# A minibinder for a DUF2690 domain-containing protein

A phenylalanine in a loop of the target, a DUF2690 domain-containing protein, meets a strand, a loop and a helix of this 80-residue minibinder. All structures and effects on binding described here are computed from a model's assessment of the interface, and none is measured.

Target sequence: MKRMIAKVATVSAAAMTVALVPLAGTSYAAGCGGAGCDNRGPVSMGCDGDAVTKASVTARNHPGLRAELRWSPSCTAAWVRVTADGEQWWDRYGSVEKWGGKGTDFQRSLQVKFPNPGQDWSNMLGSPTAYYRVCIKDTATDLVDCSVFW

Starting binder: MIPIAEFDFDDPAGADRTADEAAAFLRRNPRRARLRIRLDGGPFLVESSRDEDGNPDIRMLTPSTPRRYAVLRAIMLRLR

Predicted structure:
């Protein structure tokens, strides 16, 4: 096995406080993985830096409400990001759901309230192999709109 | 001591009222609560809690099936 050679390459030109705050290579390093991310914040755990949207949905009776399934490959965890583009009179909520199989093995749901207006997000549900979706719940009409599973 | 209550969903005609009652129980016990839900195929257990911002966290403690989820979803629909 080869080694390892770290070319230390003299990055040391800097008399660094590298011990305190590494400058490169850690800006999106995962602070948790899989189930260890459950109910942890995506920003505080460093999972938001590589996040991508895998599915989304808008509310059928309120198209200014959008929920996105955010996924961090490095954390193997997902959460819902909710966006409201205007003021709203009723409470609306977004949720992220973790499933062991599409439609067959619901495991856990975390919810977050839509801001009025703005953007917010839930804590995470982690698994490298689970299926996820996001949903919007409208308390005024009892309607629920869900994304496809990812 | 985690509050726990039992709700019977074996009779479809009463399911909406029973879901209202289960949701009311969760609202009265916001920090943490468990539901024992009777349904054909056997009872199942759900835990409800809230994070520090008051957001619901709902967890199936017994293996899930589509029928168990449908009952739980009816309850969650009623939960703020």
């Amino acid at each position: 096995m080869k080694r390892m050679i770290a070319k230390v390459a003299t990055v040391s030109a800097a008399a660094m406080t590298v011990a305190l705050v590494p400058l490169a290579g850690t800006s999106y390093a995962a602070g948790c993985g899989g189930a260890g991310c459950d109910n942890r914040g995506p920003v505080s755990m460093g999972c938001d830096g590589d996040a991508v949207t895998k599915a989304s949905v808008t509310a059928r009776n309120h198209p200014g409400l959008r929920a996105e399934l955010r996924w961090s490959p490095s954390c193997t965890a997902a959460w819902v990001r909710v966006t409201a583009d205007g003021e709203q009179w009723w409470d609306r909520y977004g949720s992220v759901e973790k499933w062991g199989g599409k439609g067959t093995d619901f495991q856990r749901s975390l919810q977050v309230k839509f801001p009025n207006p703005g953007q917010d997000w839930s804590n995470m549900l982690g698994s490298p192999t689970a299926y996820y979706r996001v949903c919007i719940k409208d308390t005024a009409t009892d309607l629920v709109d869900c994304s496809v599973f990812w | 001591m985690i509050p726990i209550a039992e709700f019977d969903f074996d009779d479809p005609a009463g399911a909406d009222r029973t879901a209202d009652e289960a949701a009311a129980f969760l609202r009265r016990n916001p920090r943490r609560a468990r539901l024992r839900i009777r349904l054909d195929g056997g009872p199942f257990l759900v835990e409800s809690s809230r994070d520090e911002d008051g957001n619901p966290d709902i967890r199936m403690l017994t293996p899930s099936t589509p029928r168990r989820y449908a009952v739980l979803r009816a309850i969650m629909l009623r939960l703020r």

At the start, binder strand 4 pairs with the target strand running from Gln107 to Gln111. The binder's next loop passes target Phe106, and its helix 2 lies across target Trp99, Phe106, Lys137 and Val144. Every mutation is in the binder, and each variant is built from and compared with the current lead, the best design so far.

## Strand 4 and its surroundings

What do proline 56 to phenylalanine, serine 64 to histidine and leucine 72 to isoleucine together do to binding?

Prediction: They are expected to impair it greatly, so the starting design stays. Originally, binder Pro56 pairs with target Gln111, Ser64 rests on target Asp105 and Phe106, and Leu72 also touches Phe106. The variant cannot be placed reliably on the target, and no single mutation can be blamed.

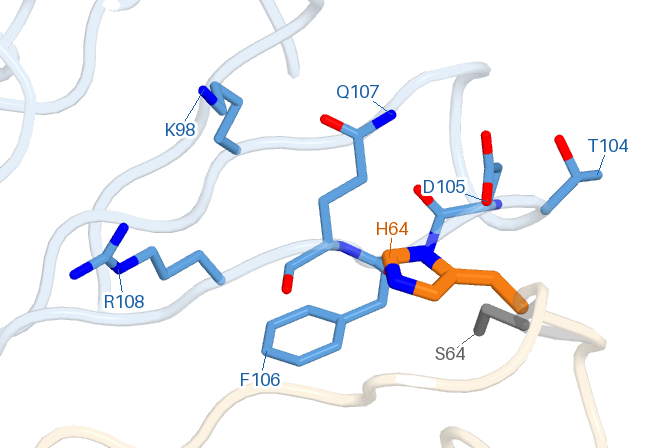
Serine 64 to histidine is laid onto the earlier pose, with the old side chain gray, the new one orange, and target residues including Asp105 and Phe106 blue. Each close-up shows one of several predicted models, with close polar atoms joined by dashes; the text counts only contacts that most of the models share.

In which direction does proline 56 to isoleucine push binding?

Prediction: Sharply upward in the model, making this the current lead. Like proline, Ile56 lies against target Gln111 and shares a backbone hydrogen bond with it. Binder Asn55 shifts from target Gln111 to Val112, and binder Met76 gains contact with target Phe106. Proline lacks an amide hydrogen and restricts the backbone, so replacing it plausibly lets strand 4 pair more comfortably.

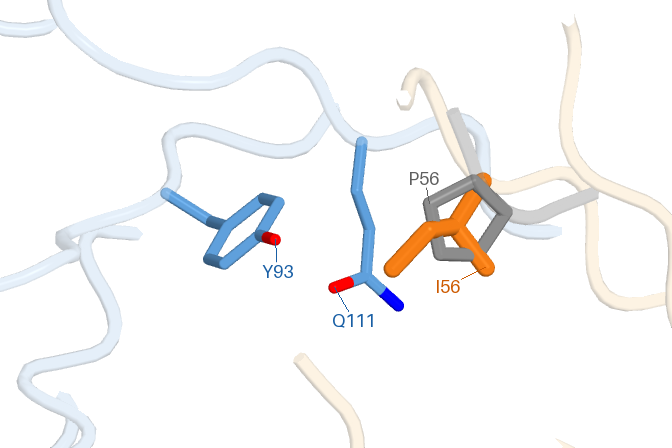
Proline 56 to isoleucine is shown beside target Tyr93 and Gln111.

Relative to the current lead, is a variant with aspartate 20 to alanine and isoleucine 56 to leucine a tighter or looser binder?

Prediction: Tighter, as modelled, and both mutations carry forward. Leu56 keeps the pairing and packing with target Gln111 and adds a hydrogen bond to it from the binder backbone, although some packing elsewhere is lost. Position 20, in helix 1, has no lasting target contact either way. Leucine is the likelier contributor, but this variant does not isolate it.

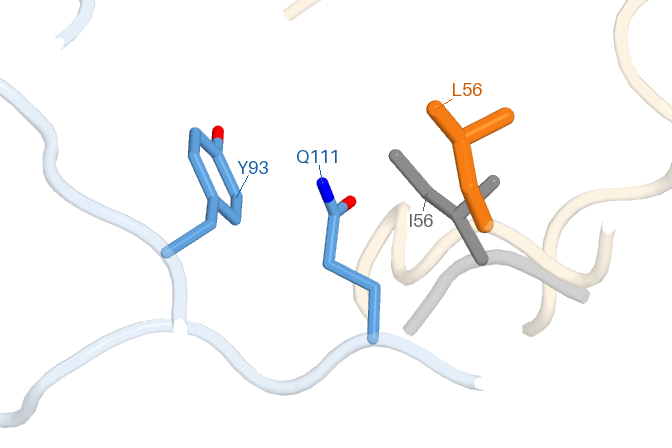
Isoleucine 56 to leucine is shown beside target Tyr93 and Gln111.

Would asparagine 55 to threonine with leucine 77 to arginine hurt how the binder sticks?

Prediction: Yes, the pair is predicted to hurt and is dropped. Asn55 touches target Gln111 and hydrogen-bonds to the Lys113 backbone, whereas threonine leans on target Leu110 and Val112. In helix 2, Arg77 loses leucine's backbone hydrogen bond to target Lys137 and only grazes that residue and Asp142. Either loss could matter.

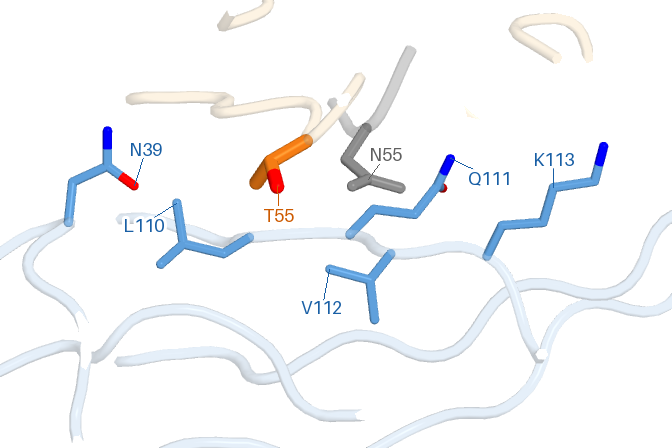
Asparagine 55 to threonine appears with target Leu110, Gln111, Val112 and Lys113.

What happens to binding with aspartate 57 to glycine, arginine 59 to tryptophan and arginine 73 to valine?

Prediction: Computed binding is badly impaired, and the current lead stands. Trp59 still lies against target Arg108 and removes a nearby like charge, but Gly57 gives up the salt bridge to Arg108 and most contact with target Leu110. Val73 loses a faint contact with target Val144. The missing salt bridge and glycine's flexibility within a strand are plausible causes.

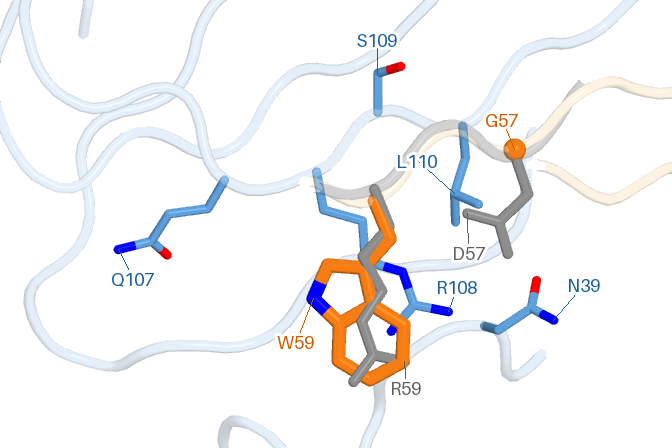
Aspartate 57 to glycine and arginine 59 to tryptophan appear with target Arg108, Ser109 and Leu110.

## Around the target's Phe106 loop

Which way does serine 64 to proline move binding?

Prediction: Steeply downward in the model, so serine stays. Ser64 sits in the binder loop against target Asp105 and Phe106, while the proline variant has no dependable bound arrangement. Proline removes both a hydroxyl and an amide hydrogen, and its ring may force the loop into an unsuitable shape.

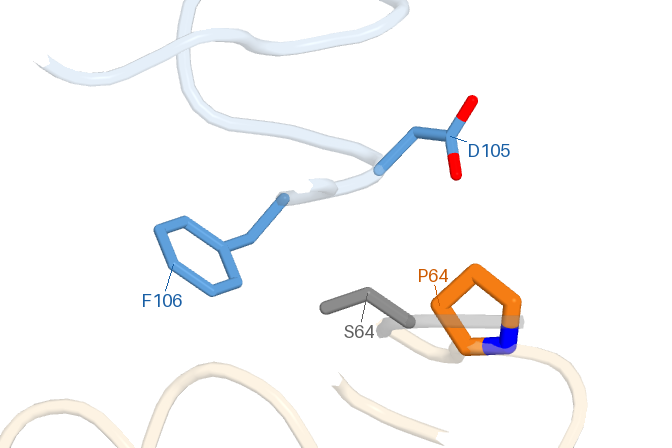
Serine 64 to proline is shown beside target Asp105 and Phe106.

Do isoleucine 58 to phenylalanine, methionine 60 to alanine and arginine 80 to aspartate make a tighter or looser binder?

Prediction: A tighter one is expected, and it becomes the current lead. Positions 58 and 60 keep their backbone pairing with target Ser109 and Gln107. Asp80 rests on target Tyr93, replacing arginine's backbone hydrogen bond to it and contact with target Thr139. Binder Tyr69 and Arg73 gain packing on target Glu97 and Val144 respectively, while binder Ser64 loses its packing. Helix 2 may sit better, but no mutation can be credited alone.

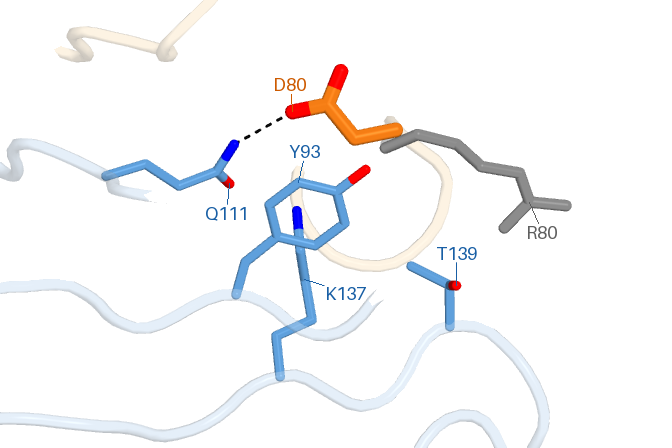
Arginine 80 to aspartate appears with target Tyr93, Lys137 and Thr139.

Would proline 66 to leucine hurt the binder's hold on the target?

Prediction: Yes, it is predicted to hurt severely, so proline stays. Pro66 only brushes target Gly103 and Thr104, and leucine only brushes target Trp99 and Gly103. These contacts do not explain the loss. Proline may instead help shape the beginning of helix 2.

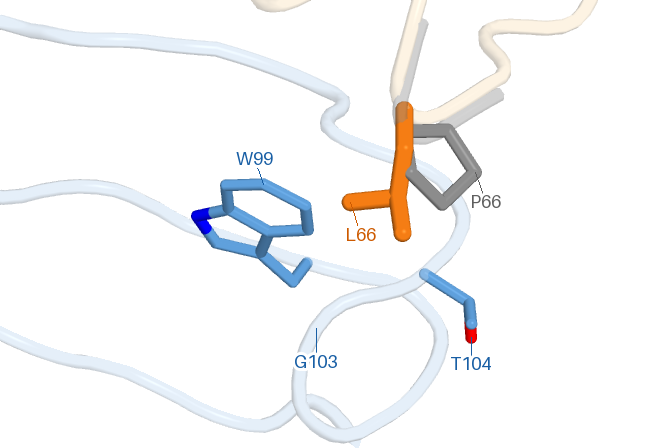
Proline 66 to leucine is shown near target Trp99, Gly103 and Thr104.

What does serine 64 to arginine do to binding?

Prediction: It is expected to impair binding greatly and is discarded. In the current lead, Ser64 hydrogen-bonds to the backbone of target Phe106; with arginine, the binder's placement becomes uncertain. Histidine, among other mutations, and proline give the same result, suggesting that a small polar residue suits this close approach to the target backbone.

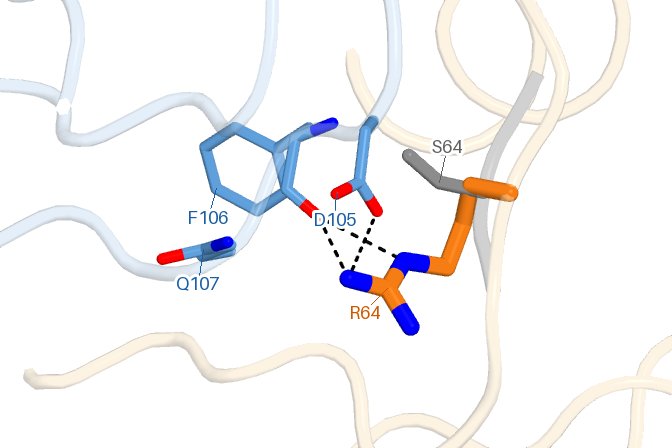
Serine 64 to arginine appears with target Asp105, Phe106 and Gln107.

## Helix 2, the tail and the neighbouring strand

In which direction do tyrosine 69 to arginine and leucine 77 to arginine push binding?

Prediction: Far downward, as computed, and neither is kept. Tyr69 hydrogen-bonds to target Glu97 and Arg133 and nestles against Glu97, Trp99 and Phe106. Arg69 retains only Trp99 from that set and bonds to the target's Gly103 backbone. Arg77 trades packing on target Lys137 and Val144 for a backbone hydrogen bond to Lys137. Both add positive charge near basic target residues, which may compound the lost contacts.

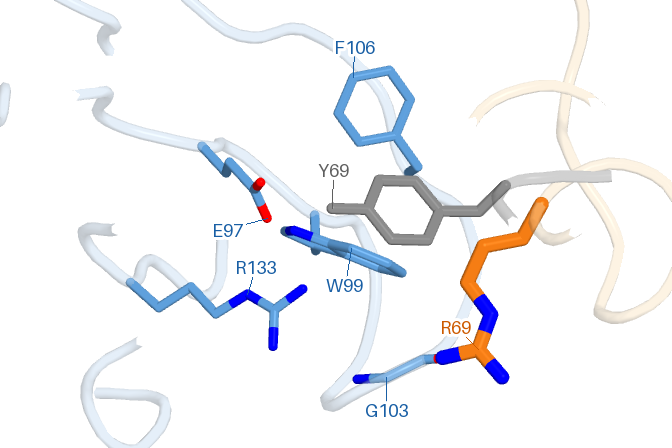
Tyrosine 69 to arginine appears with target Glu97, Trp99, Gly103, Phe106 and Arg133.

Is a variant with phenylalanine 58 to valine, methionine 76 to aspartate and aspartate 80 to tryptophan tighter or looser than the current lead?

Prediction: Neither; predicted affinity is about the same, and the current lead stays. Val58 keeps the pairing with target Ser109, and Trp80 still touches target Tyr93. Asp76 adds a salt bridge to target Lys137 and a hydrogen bond to Gln111. Other hydrogen bonds appear, but binder Asn55, Ala60 and Leu79 lose contacts, so gains and losses may cancel.

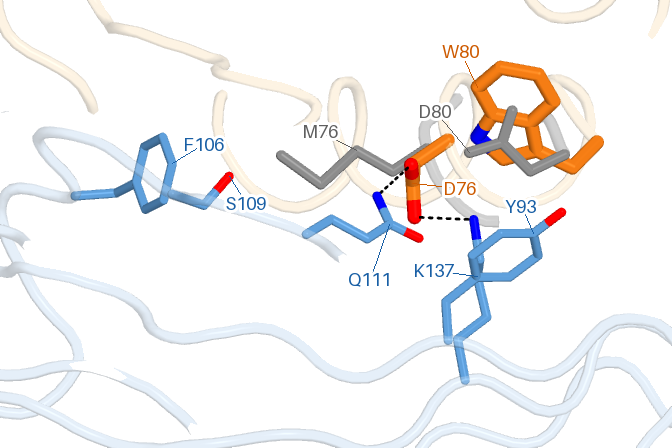
Aspartate 80 to tryptophan and methionine 76 to aspartate appear with target Tyr93, Gln111 and Lys137.

Would leucine 56 to methionine, phenylalanine 58 to isoleucine and arginine 59 to lysine hurt binding?

Prediction: Yes, they are predicted to hurt and are set aside. All three positions keep their contacts, and Ile58 adds one with target Phe106. Binder Asp80 gains a salt bridge to target Lys137, while Leu79 loses its hydrogen bond there and Tyr69 stops packing on target Glu97. These mixed changes offer no clear explanation.

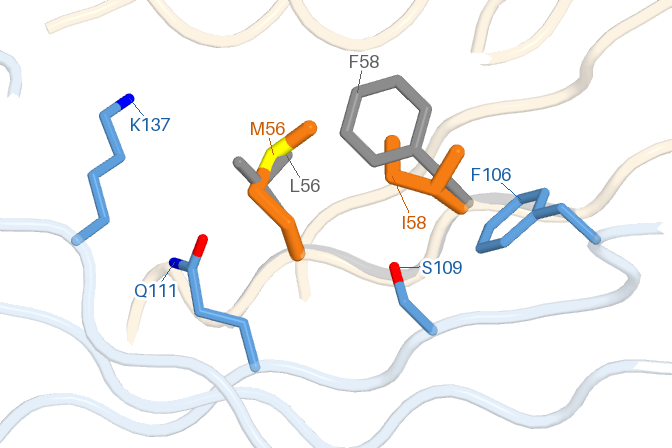
Leucine 56 to methionine and phenylalanine 58 to isoleucine appear with target Phe106, Ser109 and Gln111.

What do tyrosine 69 to arginine and arginine 73 to threonine do to binding?

Prediction: They strongly impair modelled binding and are dropped. Arg69 touches only target Trp99, losing tyrosine's hydrogen bonds and its contact with target Phe106. Thr73 no longer reaches target Val144. Both variants containing Arg69 fare very poorly, which points toward the lost tyrosine, though neither isolates it.

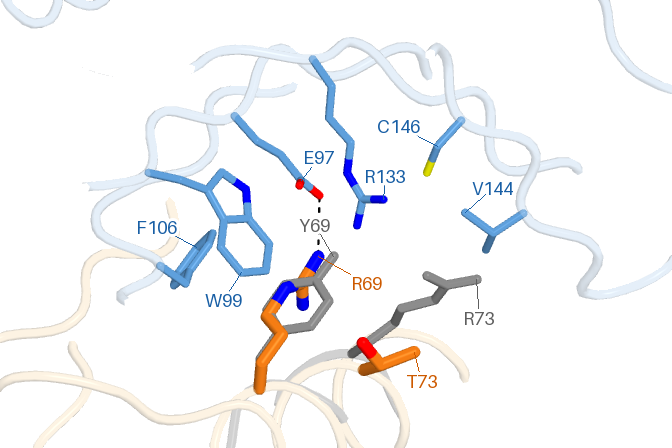
Tyrosine 69 to arginine and arginine 73 to threonine appear with target Glu97, Trp99, Arg133 and Val144.

Which way does binding move with glycine 14 to leucine, tyrosine 69 to phenylalanine and aspartate 80 to arginine?

Prediction: Downward in the model, leaving the current lead in place. Phe69 keeps ring contacts with target Trp99 and Phe106 but has no hydroxyl to bond with Glu97 and Arg133. Arg80 only skims target Tyr93, and position 14 in helix 1 makes no stable target contact before or after. The missing hydroxyl is a reasonable but unproven cause.

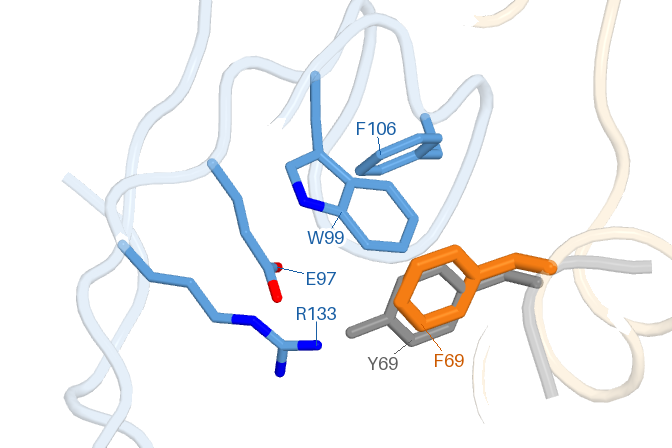
Tyrosine 69 to phenylalanine is shown among target Glu97, Trp99, Phe106 and Arg133.

Compared with the current lead, do proline 66 to glycine and aspartate 80 to arginine give a tighter or looser binder?

Prediction: A much looser one is expected, so neither is kept. Gly66 loses proline's faint contacts, and Arg80 leaves target Tyr93 to hover near Lys137, Thr139 and Asp142. Binder Ser64 changes how it bonds to target Phe106, and Tyr69 loses packing on target Glu97. As with leucine at 66, losing proline may unsettle the start of the helix, though Arg80 could contribute.

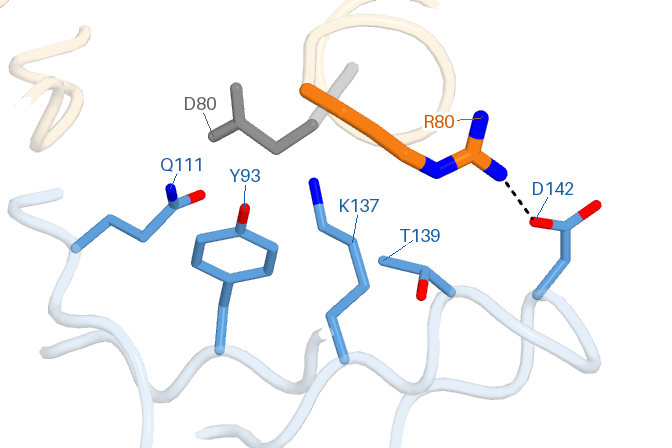
Aspartate 80 to arginine appears with target Tyr93, Lys137, Thr139 and Asp142.

## Along the target strand from Arg108 to Lys113

Would asparagine 55 to leucine hurt how the binder sticks?

Prediction: Yes, it is predicted to hurt, so asparagine stays. Leucine leaves target Gln111 for Leu110, Val112, Ser122 and Asn123, while binder Ala60 loses contact with target Phe106. Threonine makes a similar move, suggesting that contact in this direction is a poor substitute for a polar amide beside Gln111.

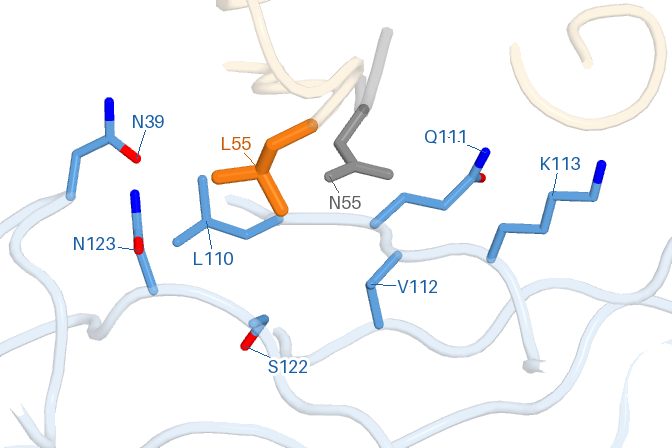
Asparagine 55 to leucine appears with target Leu110, Gln111, Val112, Ser122 and Asn123.

What do aspartate 57 to leucine and leucine 72 to isoleucine do to binding?

Prediction: They are expected to impair it severely and are discarded. No trustworthy bound structure emerges. Leucine cannot reproduce the Asp57 salt bridge to target Arg108, and isoleucine, branched next to the backbone, may suit helix 2 and target Phe106 less well than Leu72. Each position is also changed in an earlier poor variant, so either could be responsible.

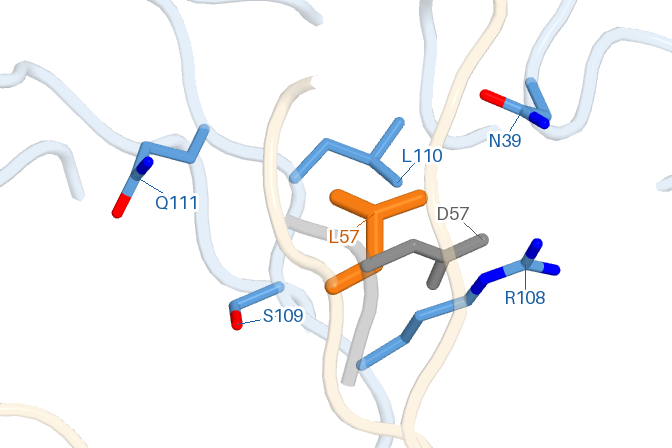
Aspartate 57 to leucine is laid onto the earlier pose beside target Arg108, Ser109 and Leu110.

In which direction does leucine 56 to isoleucine push binding?

Prediction: Downward, as computed, so leucine stays. Both residues pair with and lie against target Gln111, but with isoleucine the neighbouring binder Asn55 loses its Gln111 contact. This single mutation isolates a preference for leucine, perhaps because its branching leaves Asn55 better placed.

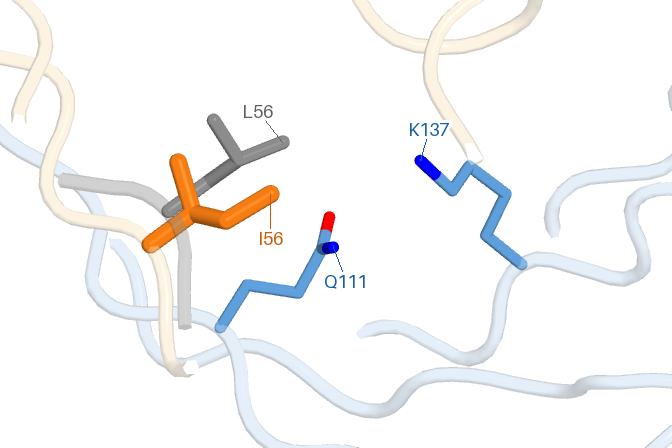
Leucine 56 to isoleucine is shown with target Gln111 and Lys137.

## The whole interface

The best design carries aspartate 20 to alanine, proline 56 to leucine, isoleucine 58 to phenylalanine, methionine 60 to alanine and arginine 80 to aspartate. Its predicted binding is far better than the starting design's, and its interface is modelled with confidence.

Final binder: MIPIAEFDFDDPAGADRTAAEAAAFLRRNPRRARLRIRLDGGPFLVESSRDEDGNLDFRALTPSTPRRYAVLRAIMLRLD

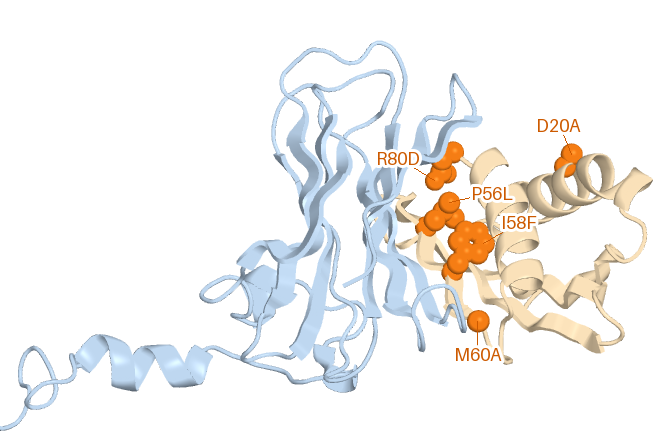
The final complex shows the target in pale blue and the binder in pale orange, with side chains that differ from the start as orange spheres.

The predictions favor a binder strand whose positions 56, 58 and 60 pair with the backbone of target Gln111, Ser109 and Gln107. At 56, leucine is preferred to isoleucine, and isoleucine strongly to proline. Asparagine is favored at 55, and an acidic side chain at 57 appears to suit target Arg108. Beyond the strand, single mutations support a small polar serine at 64 and proline at 66, even though that proline hardly meets the target.

On helix 2, the evidence from combined mutations favors tyrosine at 69, with its ring against target Trp99 and Phe106 and its hydroxyl bonded to Glu97 and Arg133. The best design also keeps nonpolar leucines at 72 and 77, against target Phe106 and Val144 respectively. The predictions argue against proline at 56, a bulky or rigid residue at 64 and, less certainly, arginine at 69, 77 or 80. They also discourage adding contacts at the cost of those already in place.